Engineer: Which surface does this 67-residue minibinder cover on its target, a Hint domain-containing protein from Pseudomonas?

The target sequence is: MPGNILRKGTLLILSGPANHLHIVMNDPVYSHEHGYDGVLAVNISSIKPGVYYDPSCILTTNCHPFVRWESWVVYKEAAVFDASRLDLKVDAGEIVSHHPVSDDLYNRVRAGFEISRHLPRKIGRFIRQNHF

The starting binder is: SDEIVFLIEDLLNGVSDPDSPAGTREERRATIERLRELAETATELEQRQIEFNIRKALELEAERAAQ

Structure prediction before any mutation:
Amino acid sequence: MPGNILRKGTLLILSGPANHLHIVMNDPVYSHEHGYDGVLAVNISSIKPGVYYDPSCILTTNCHPFVRWESWVVYKEAAVFDASRLDLKVDAGEIVSHHPVSDDLYNRVRAGFEISRHLPRKIGRFIRQNHF
Amino acid sequence: SDEIVFLIEDLLNGVSDPDSPAGTREERRATIERLRELAETATELEQRQIEFNIRKALELEAERAAQ
């Protein structure tokens, strides 16, 4: 039975003091480094006056219903998650998943991984090793 | 539905960030009431999402009040 955790999927996950929408960048793939089937996910955050943000990918409100304010992609916080553990939390209702992002939105977010100066090296390695 | 997801996000972030638009106690109560109305016609998964996240929001609110 296919899981809830797929490329272009969206998940509401706690990141810091608040829940943020996360975009899933790949279908689950086994990672020897992590020891599980991994998905790379990256969260978005609203742009606030006077607060630093990474300009590598700026999202406007008209690109997806879950982008309710002008937002930035937080590449610094991108992480590889255990897909099976996320899937269990979605089934339990703890993590809310909803409509996937469009191909266009996905491509814009994916391109920012090549632009951002804040991407952790281990994340770049994961992308290269899994060719997405 | 999209409305359920937005209300859950507003509820959780309102508890965590009192400066958010949904951050007042009155607004959180209204959000919880609306979610309970939506649960009456929601799917099983949506009902679990609503139940879990209302409980989570109330627990977080209680923890914050105890600080």

Analyst: Mostly loops. Binder helix 1 lies across target L12, P17, N19, P65, F66, R68, V96, H98 and H99, while helix 3 meets target D91, G93, E94 and V96. All structures and outcomes here come from computation, not measurement.

Engineer: Taking the start as our working design, where does L45->F/F52->H stand against it?

Analyst: Behind it in predicted binding, so neither mutation stays. In helix 3, L45 rests against target D91, and F52 against target G93 and E94. The mutant has no reliable pose, so whether the added bulk or the more polar ring is responsible is unclear.

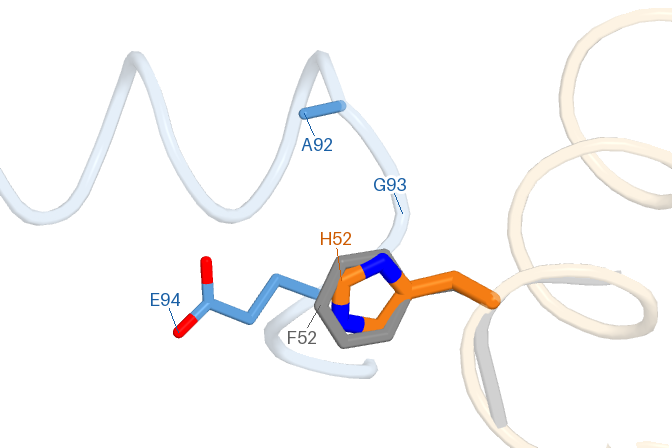
F52->H is shown near target A92, G93 and E94, with the old side chain gray, the new one orange and target residues blue. The close-ups each come from a single predicted structure, whose polar contacts are dashed; the text follows the consensus of the predictions, so the two can differ.

Engineer: Does S1->A/D2->L/L12->I/N53->Q improve or worsen binding?

Analyst: It is predicted to worsen it and is dropped. Binder position 2 trades a hydrogen bond to target H99 for packing against P65, H98 and H99. Position 1 stays free, and I12 still meets target N19. Q53 keeps the bond to target G93's backbone and adds contacts with E94 and V96. These contacts don't explain the decline.

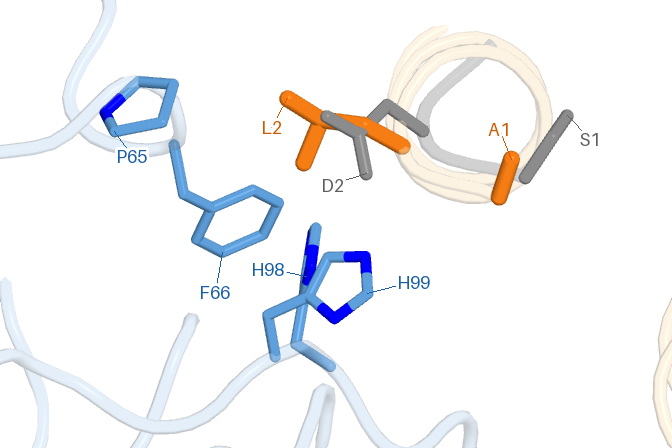
D2->L/S1->A is shown with target P65, F66, H98 and H99.

Engineer: What consequence does D17->Y/F52->L have?

Analyst: Predicted binding weakens, so the working design stands. Binder loop residue D17 only grazes target K48, whereas tyrosine leans on target A18. L52 meets target G93 and E94 as phenylalanine does. A flat ring may fit better over glycine, but either mutation could be responsible.

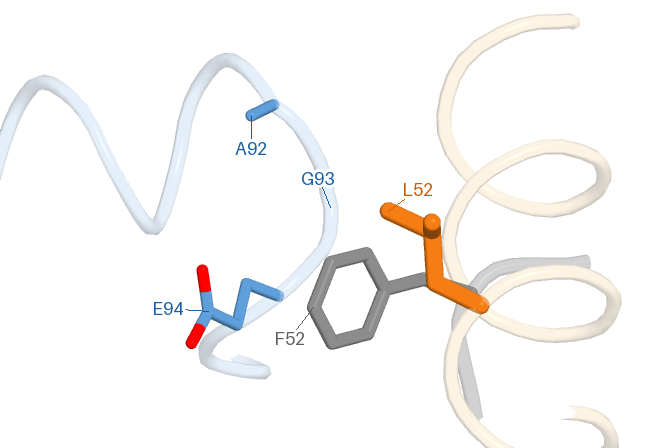
F52->L is shown with target A92, G93 and E94.

Engineer: Where does S1->T/D2->H stand?

Analyst: About level in the predictions, and it isn't adopted. Position 1 still has no steady contact. H2 gives up the bond to target H99 and settles against P65 and F66. Binder F6 loses target P65, while binder N13 gains packing with target N19. The gains and losses may cancel.

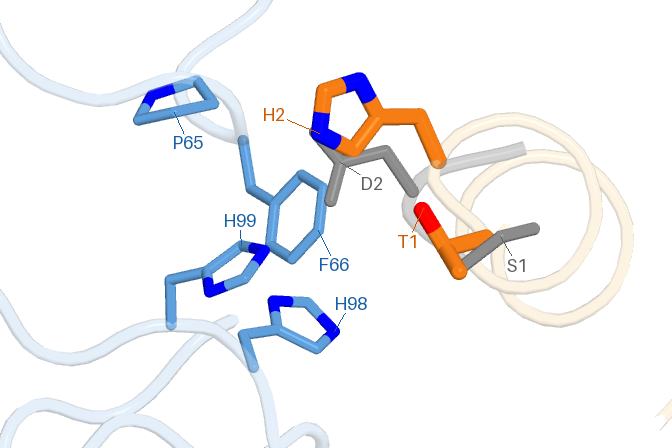
D2->H/S1->T is shown with target P65, F66, H98 and H99.

Engineer: Does R48->G/F52->H help or hurt?

Analyst: It hurts modelled binding and is discarded. Binder R48 hydrogen-bonds to the backbone of target D91, while glycine makes no lasting contact and tends to destabilize helices. That is a plausible cause, though H52, still against target G93 and E94, may contribute.

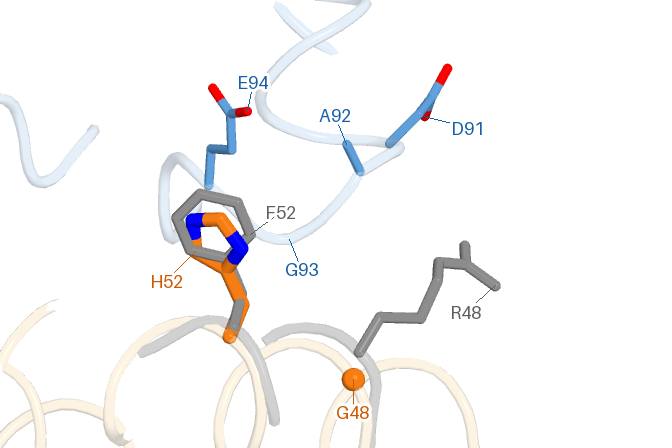
F52->H/R48->G is shown with target D91, A92, G93 and E94.

Engineer: What does E9->A/Q49->L do to binding?

Analyst: It becomes far weaker in the prediction, so both are rejected. Binder E9 touches target L12 and forms a salt bridge with R68, while binder Q49 lies against target G93 and V96. The mutant can't be placed with confidence. Removing polar groups from both contacting helices may leave it poorly anchored.

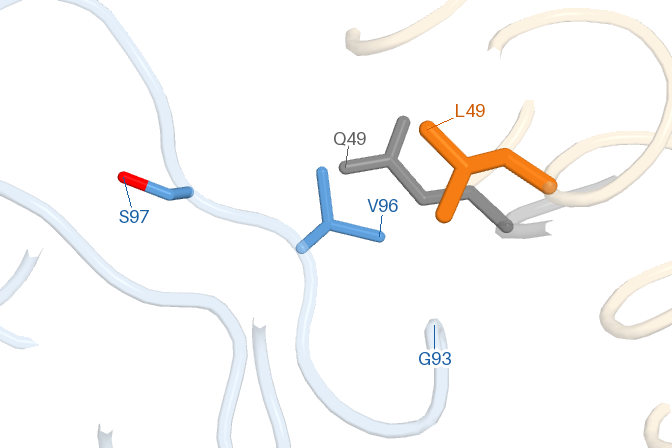
Q49->L is shown with target G93, V96 and S97.

Engineer: How does V5->A/F6->N compare with the working design?

Analyst: Computed binding is about level, so nothing carries forward. In helix 1, position 5 loses target F66 and V96 but keeps H98. Position 6 loses target P65 and F66 but keeps R68. That hydrophobic packing appears dispensable.

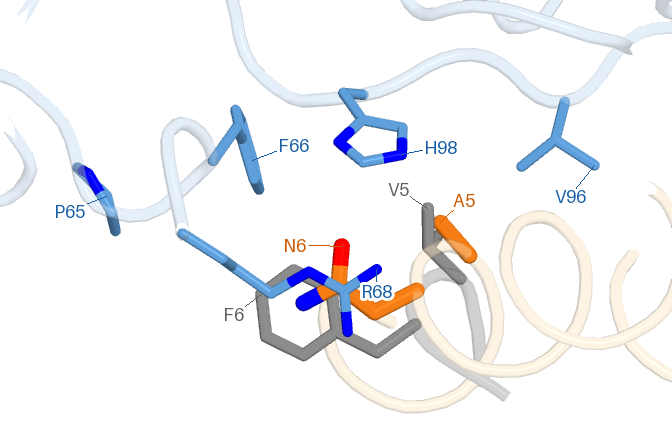
F6->N/V5->A is shown with target P65, F66, R68, V96 and H98.

Engineer: Is binding better or worse with D2->S/D10->P?

Analyst: Worse, by prediction, and the pair is set aside. The aspartates supply a hydrogen bond to target H99 and a salt bridge to target R68, respectively. Proline removes the charge at position 10 and probably distorts helix 1, but there is no dependable pose to confirm it.

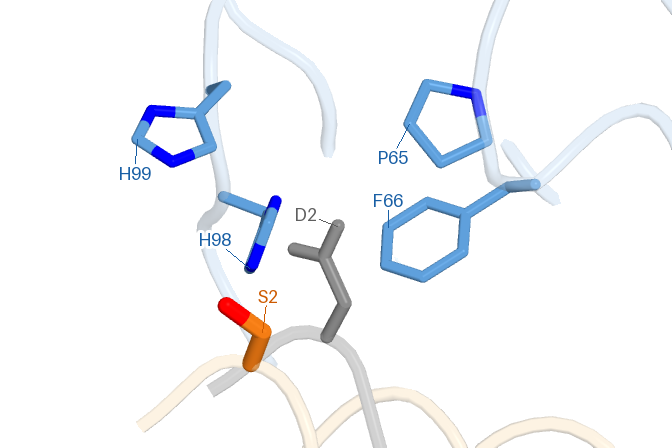
D2->S is shown with target P65, F66, H98 and H99.

Engineer: What follows from D10->I/Q49->A/F52->E/K56->R?

Analyst: Much weaker expected binding, so none is kept. The mutations remove D10's charge beside target R68, shorten Q49 over target G93 and V96, and put an acid where F52 meets target E94, inviting repulsion. Binder K56 only brushes target N19 beforehand. The new pose is uncertain, and the effects can't be separated.

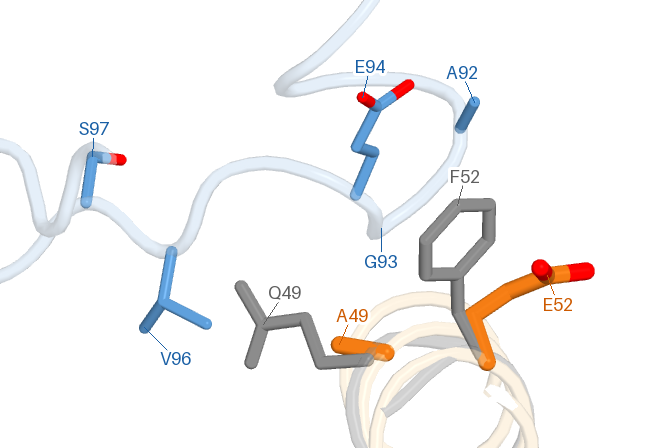
F52->E/Q49->A is laid onto the earlier design's pose, with target A92, G93, E94, V96 and S97.

Engineer: Where does E9->Q/L12->M stand?

Analyst: Ahead in predicted binding, and it becomes the working design. Q9 still touches target L12, with a hydrogen bond to R68 replacing the salt bridge. Binder M12 meets target N19, as leucine does. Elsewhere, binder F6 gains a backbone hydrogen bond with target R68, and binder S16 and R48 gain packing with target P17 and A92. Binder F6 loses target P65, I8 loses target V96, and N13 loses its bond to target N19. A neutral amide and flexible methionine may let the helix settle better, though neither earns the credit alone.

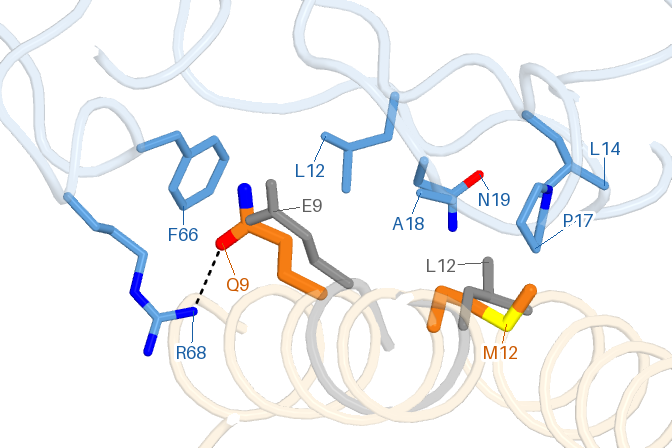
E9->Q/L12->M is shown with target L12, L14, P17, A18, N19, F66 and R68.

Engineer: Does V5->A/S16->H improve or worsen that?

Analyst: Neither; it looks neutral in the model and isn't retained. A5 keeps target F66 but loses H98. H16 stays against target P17 and adds hydrogen bonds to the backbone of G16 and P17. Binder F6 and M12 pick up target P65 and L14, while binder N53 loses its bond to target N19 and L60 leaves target P17. Extra hydrogen bonds need not bring a net gain.

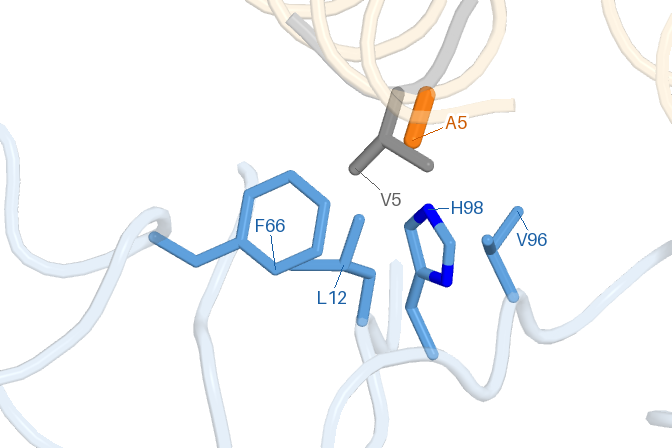
V5->A is shown with target L12, F66, V96 and H98.

Engineer: What is the effect of F6->A/L60->F?

Analyst: Predicted binding strengthens, and both join the working design. Position 6 gives up its packing with target F66 and R68 and its backbone bond, now just skimming R68. Binder F52 also loses target G93. In helix 3, however, L60's contact with target P17 expands to L14, G16 and P17 with phenylalanine. The larger ring may outweigh the losses, but it isn't tested alone.

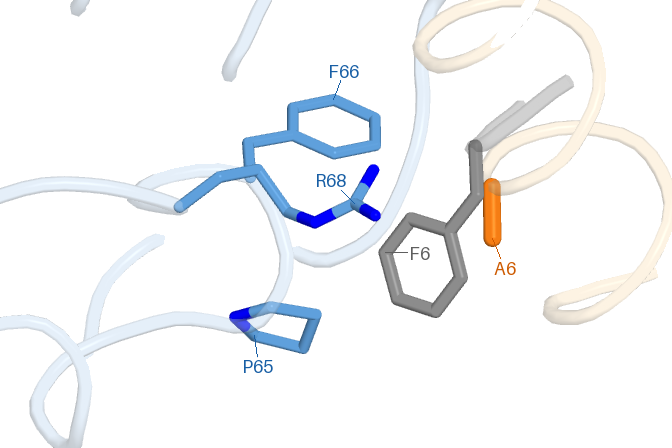
F6->A is shown with target P65, F66 and R68.

Engineer: Where does A6->F/V15->M/E44->P/E63->A fall?

Analyst: Ahead, as computed, making it the working design. Restored F6 lies against target P65 and F66 and regains its backbone bond with R68. V15 hardly reaches target P17, whereas M15 packs against target L14. Positions 44 and 63 have no steady contact before or after, so any effect is probably indirect. Binder V5 and I8 gain target V96, and M12 gains target L12, while binder F52, N53 and F60 lose contacts with target L14, N19 and P17, respectively. Fuller nonpolar packing along helix 1 may explain the result.

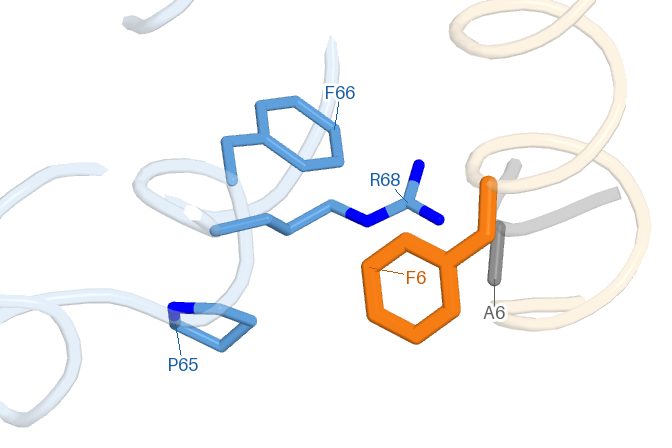
A6->F is shown with target P65, F66 and R68.

Engineer: Does D2->A/K56->I help or hurt?

Analyst: It is predicted to hurt, so both are dropped. Binder D2 now hydrogen-bonds to target H98 and H99, and alanine holds neither. K56 lies against target L14, which the shorter, branched isoleucine scarcely reaches. Either loss could matter.

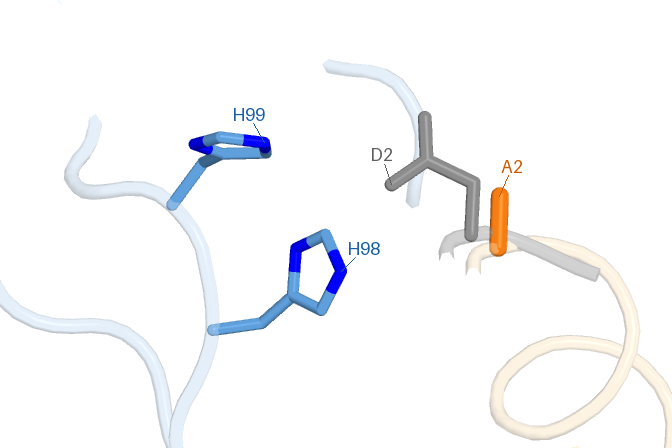
D2->A is shown with target H98 and H99.

Engineer: What consequence does D2->W/V5->A have?

Analyst: Essentially none for predicted binding, so the working design stays. W2 replaces the hydrogen bonds with packing across target P65, F66, H98 and H99. A5 keeps target F66 but loses V96 and H98. The broad ring may compensate for what is lost.

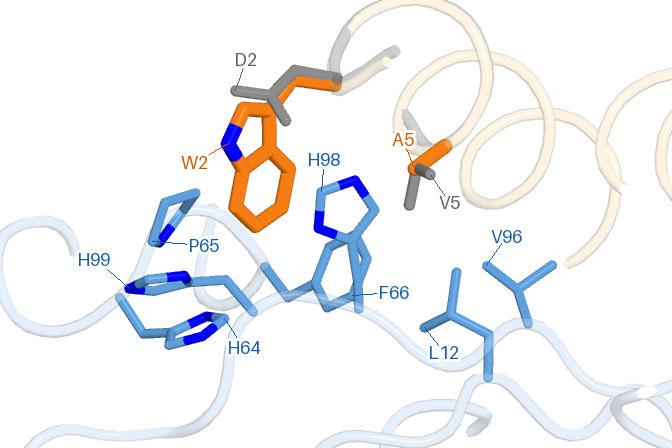
D2->W/V5->A is shown with target P65, F66, V96, H98 and H99 among the surrounding residues.

Engineer: Where does Q9->R/R48->K stand?

Analyst: Far behind in predicted binding, and it is rejected. Q9 hydrogen-bonds to target R68 and the backbone of F66. Arginine packs against target L12 and F66 but loses those bonds and brings positive charge close to R68. Binder D10 loses its salt bridge there, M12 shifts from target I13 and L14 to N19, and binder N13 bonds to N19's backbone. Meanwhile, K48 loses arginine's bond to target D91 and its packing with A92. Repulsion and a lost helix 3 anchor may both contribute.

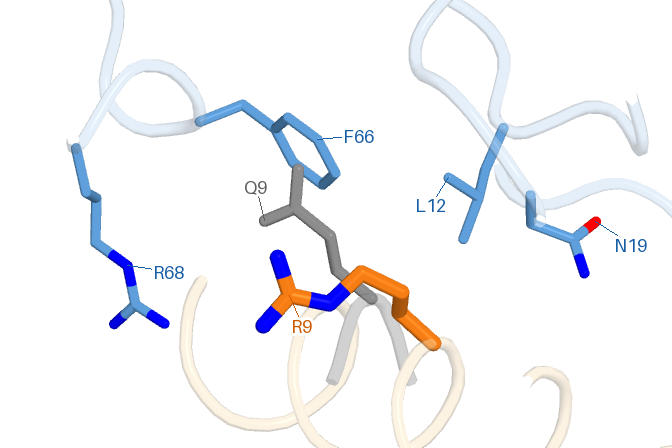
Q9->R is shown with target L12, N19, F66 and R68.

Engineer: Which design is best overall?

Analyst: The one carrying E9->Q/L12->M/V15->M/E44->P/L60->F/E63->A, with F6 restored. Its modelled interface is confident, and it is predicted to bind far better than the start.

Its sequence is: SDEIVFLIQDLMNGMSDPDSPAGTREERRATIERLRELAETATPLEQRQIEFNIRKALEFEAARAAQ

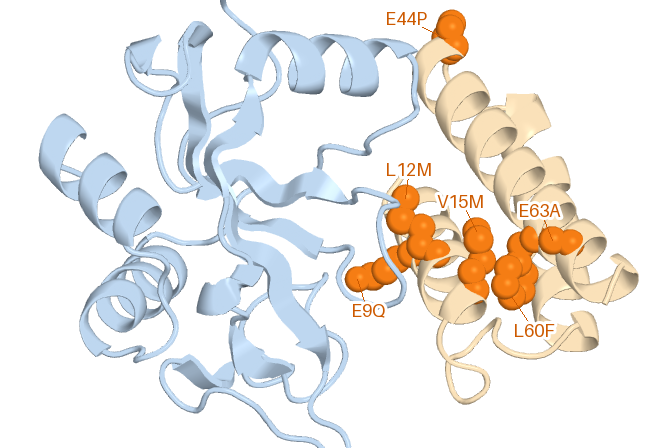
The whole final complex is shown with the target pale blue, the binder pale orange and side chains that differ from the start as orange spheres.

Engineer: What does this target want from a binder?

Analyst: The mutations come in groups, so each preference is an inference. On helix 1, the predictions favor glutamine at 9 and an acid at 10 facing target R68, with flexible nonpolar side chains at 12 and 15 over target L12, I13 and L14. Position 2 accepts aspartate or an aromatic ring, while 5 and 6 tolerate smaller side chains.

On helix 3, they favor arginine at 48 for target D91's backbone, glutamine at 49 over target G93 and V96, and phenylalanine at 52 against target E94. A long side chain at 56 and possibly an aromatic one at 60 also suit. They argue against positive charge beside target R68, proline or glycine in place of these helical contact residues, and replacing R48, Q49 or F52, since every mutant that does so falls behind.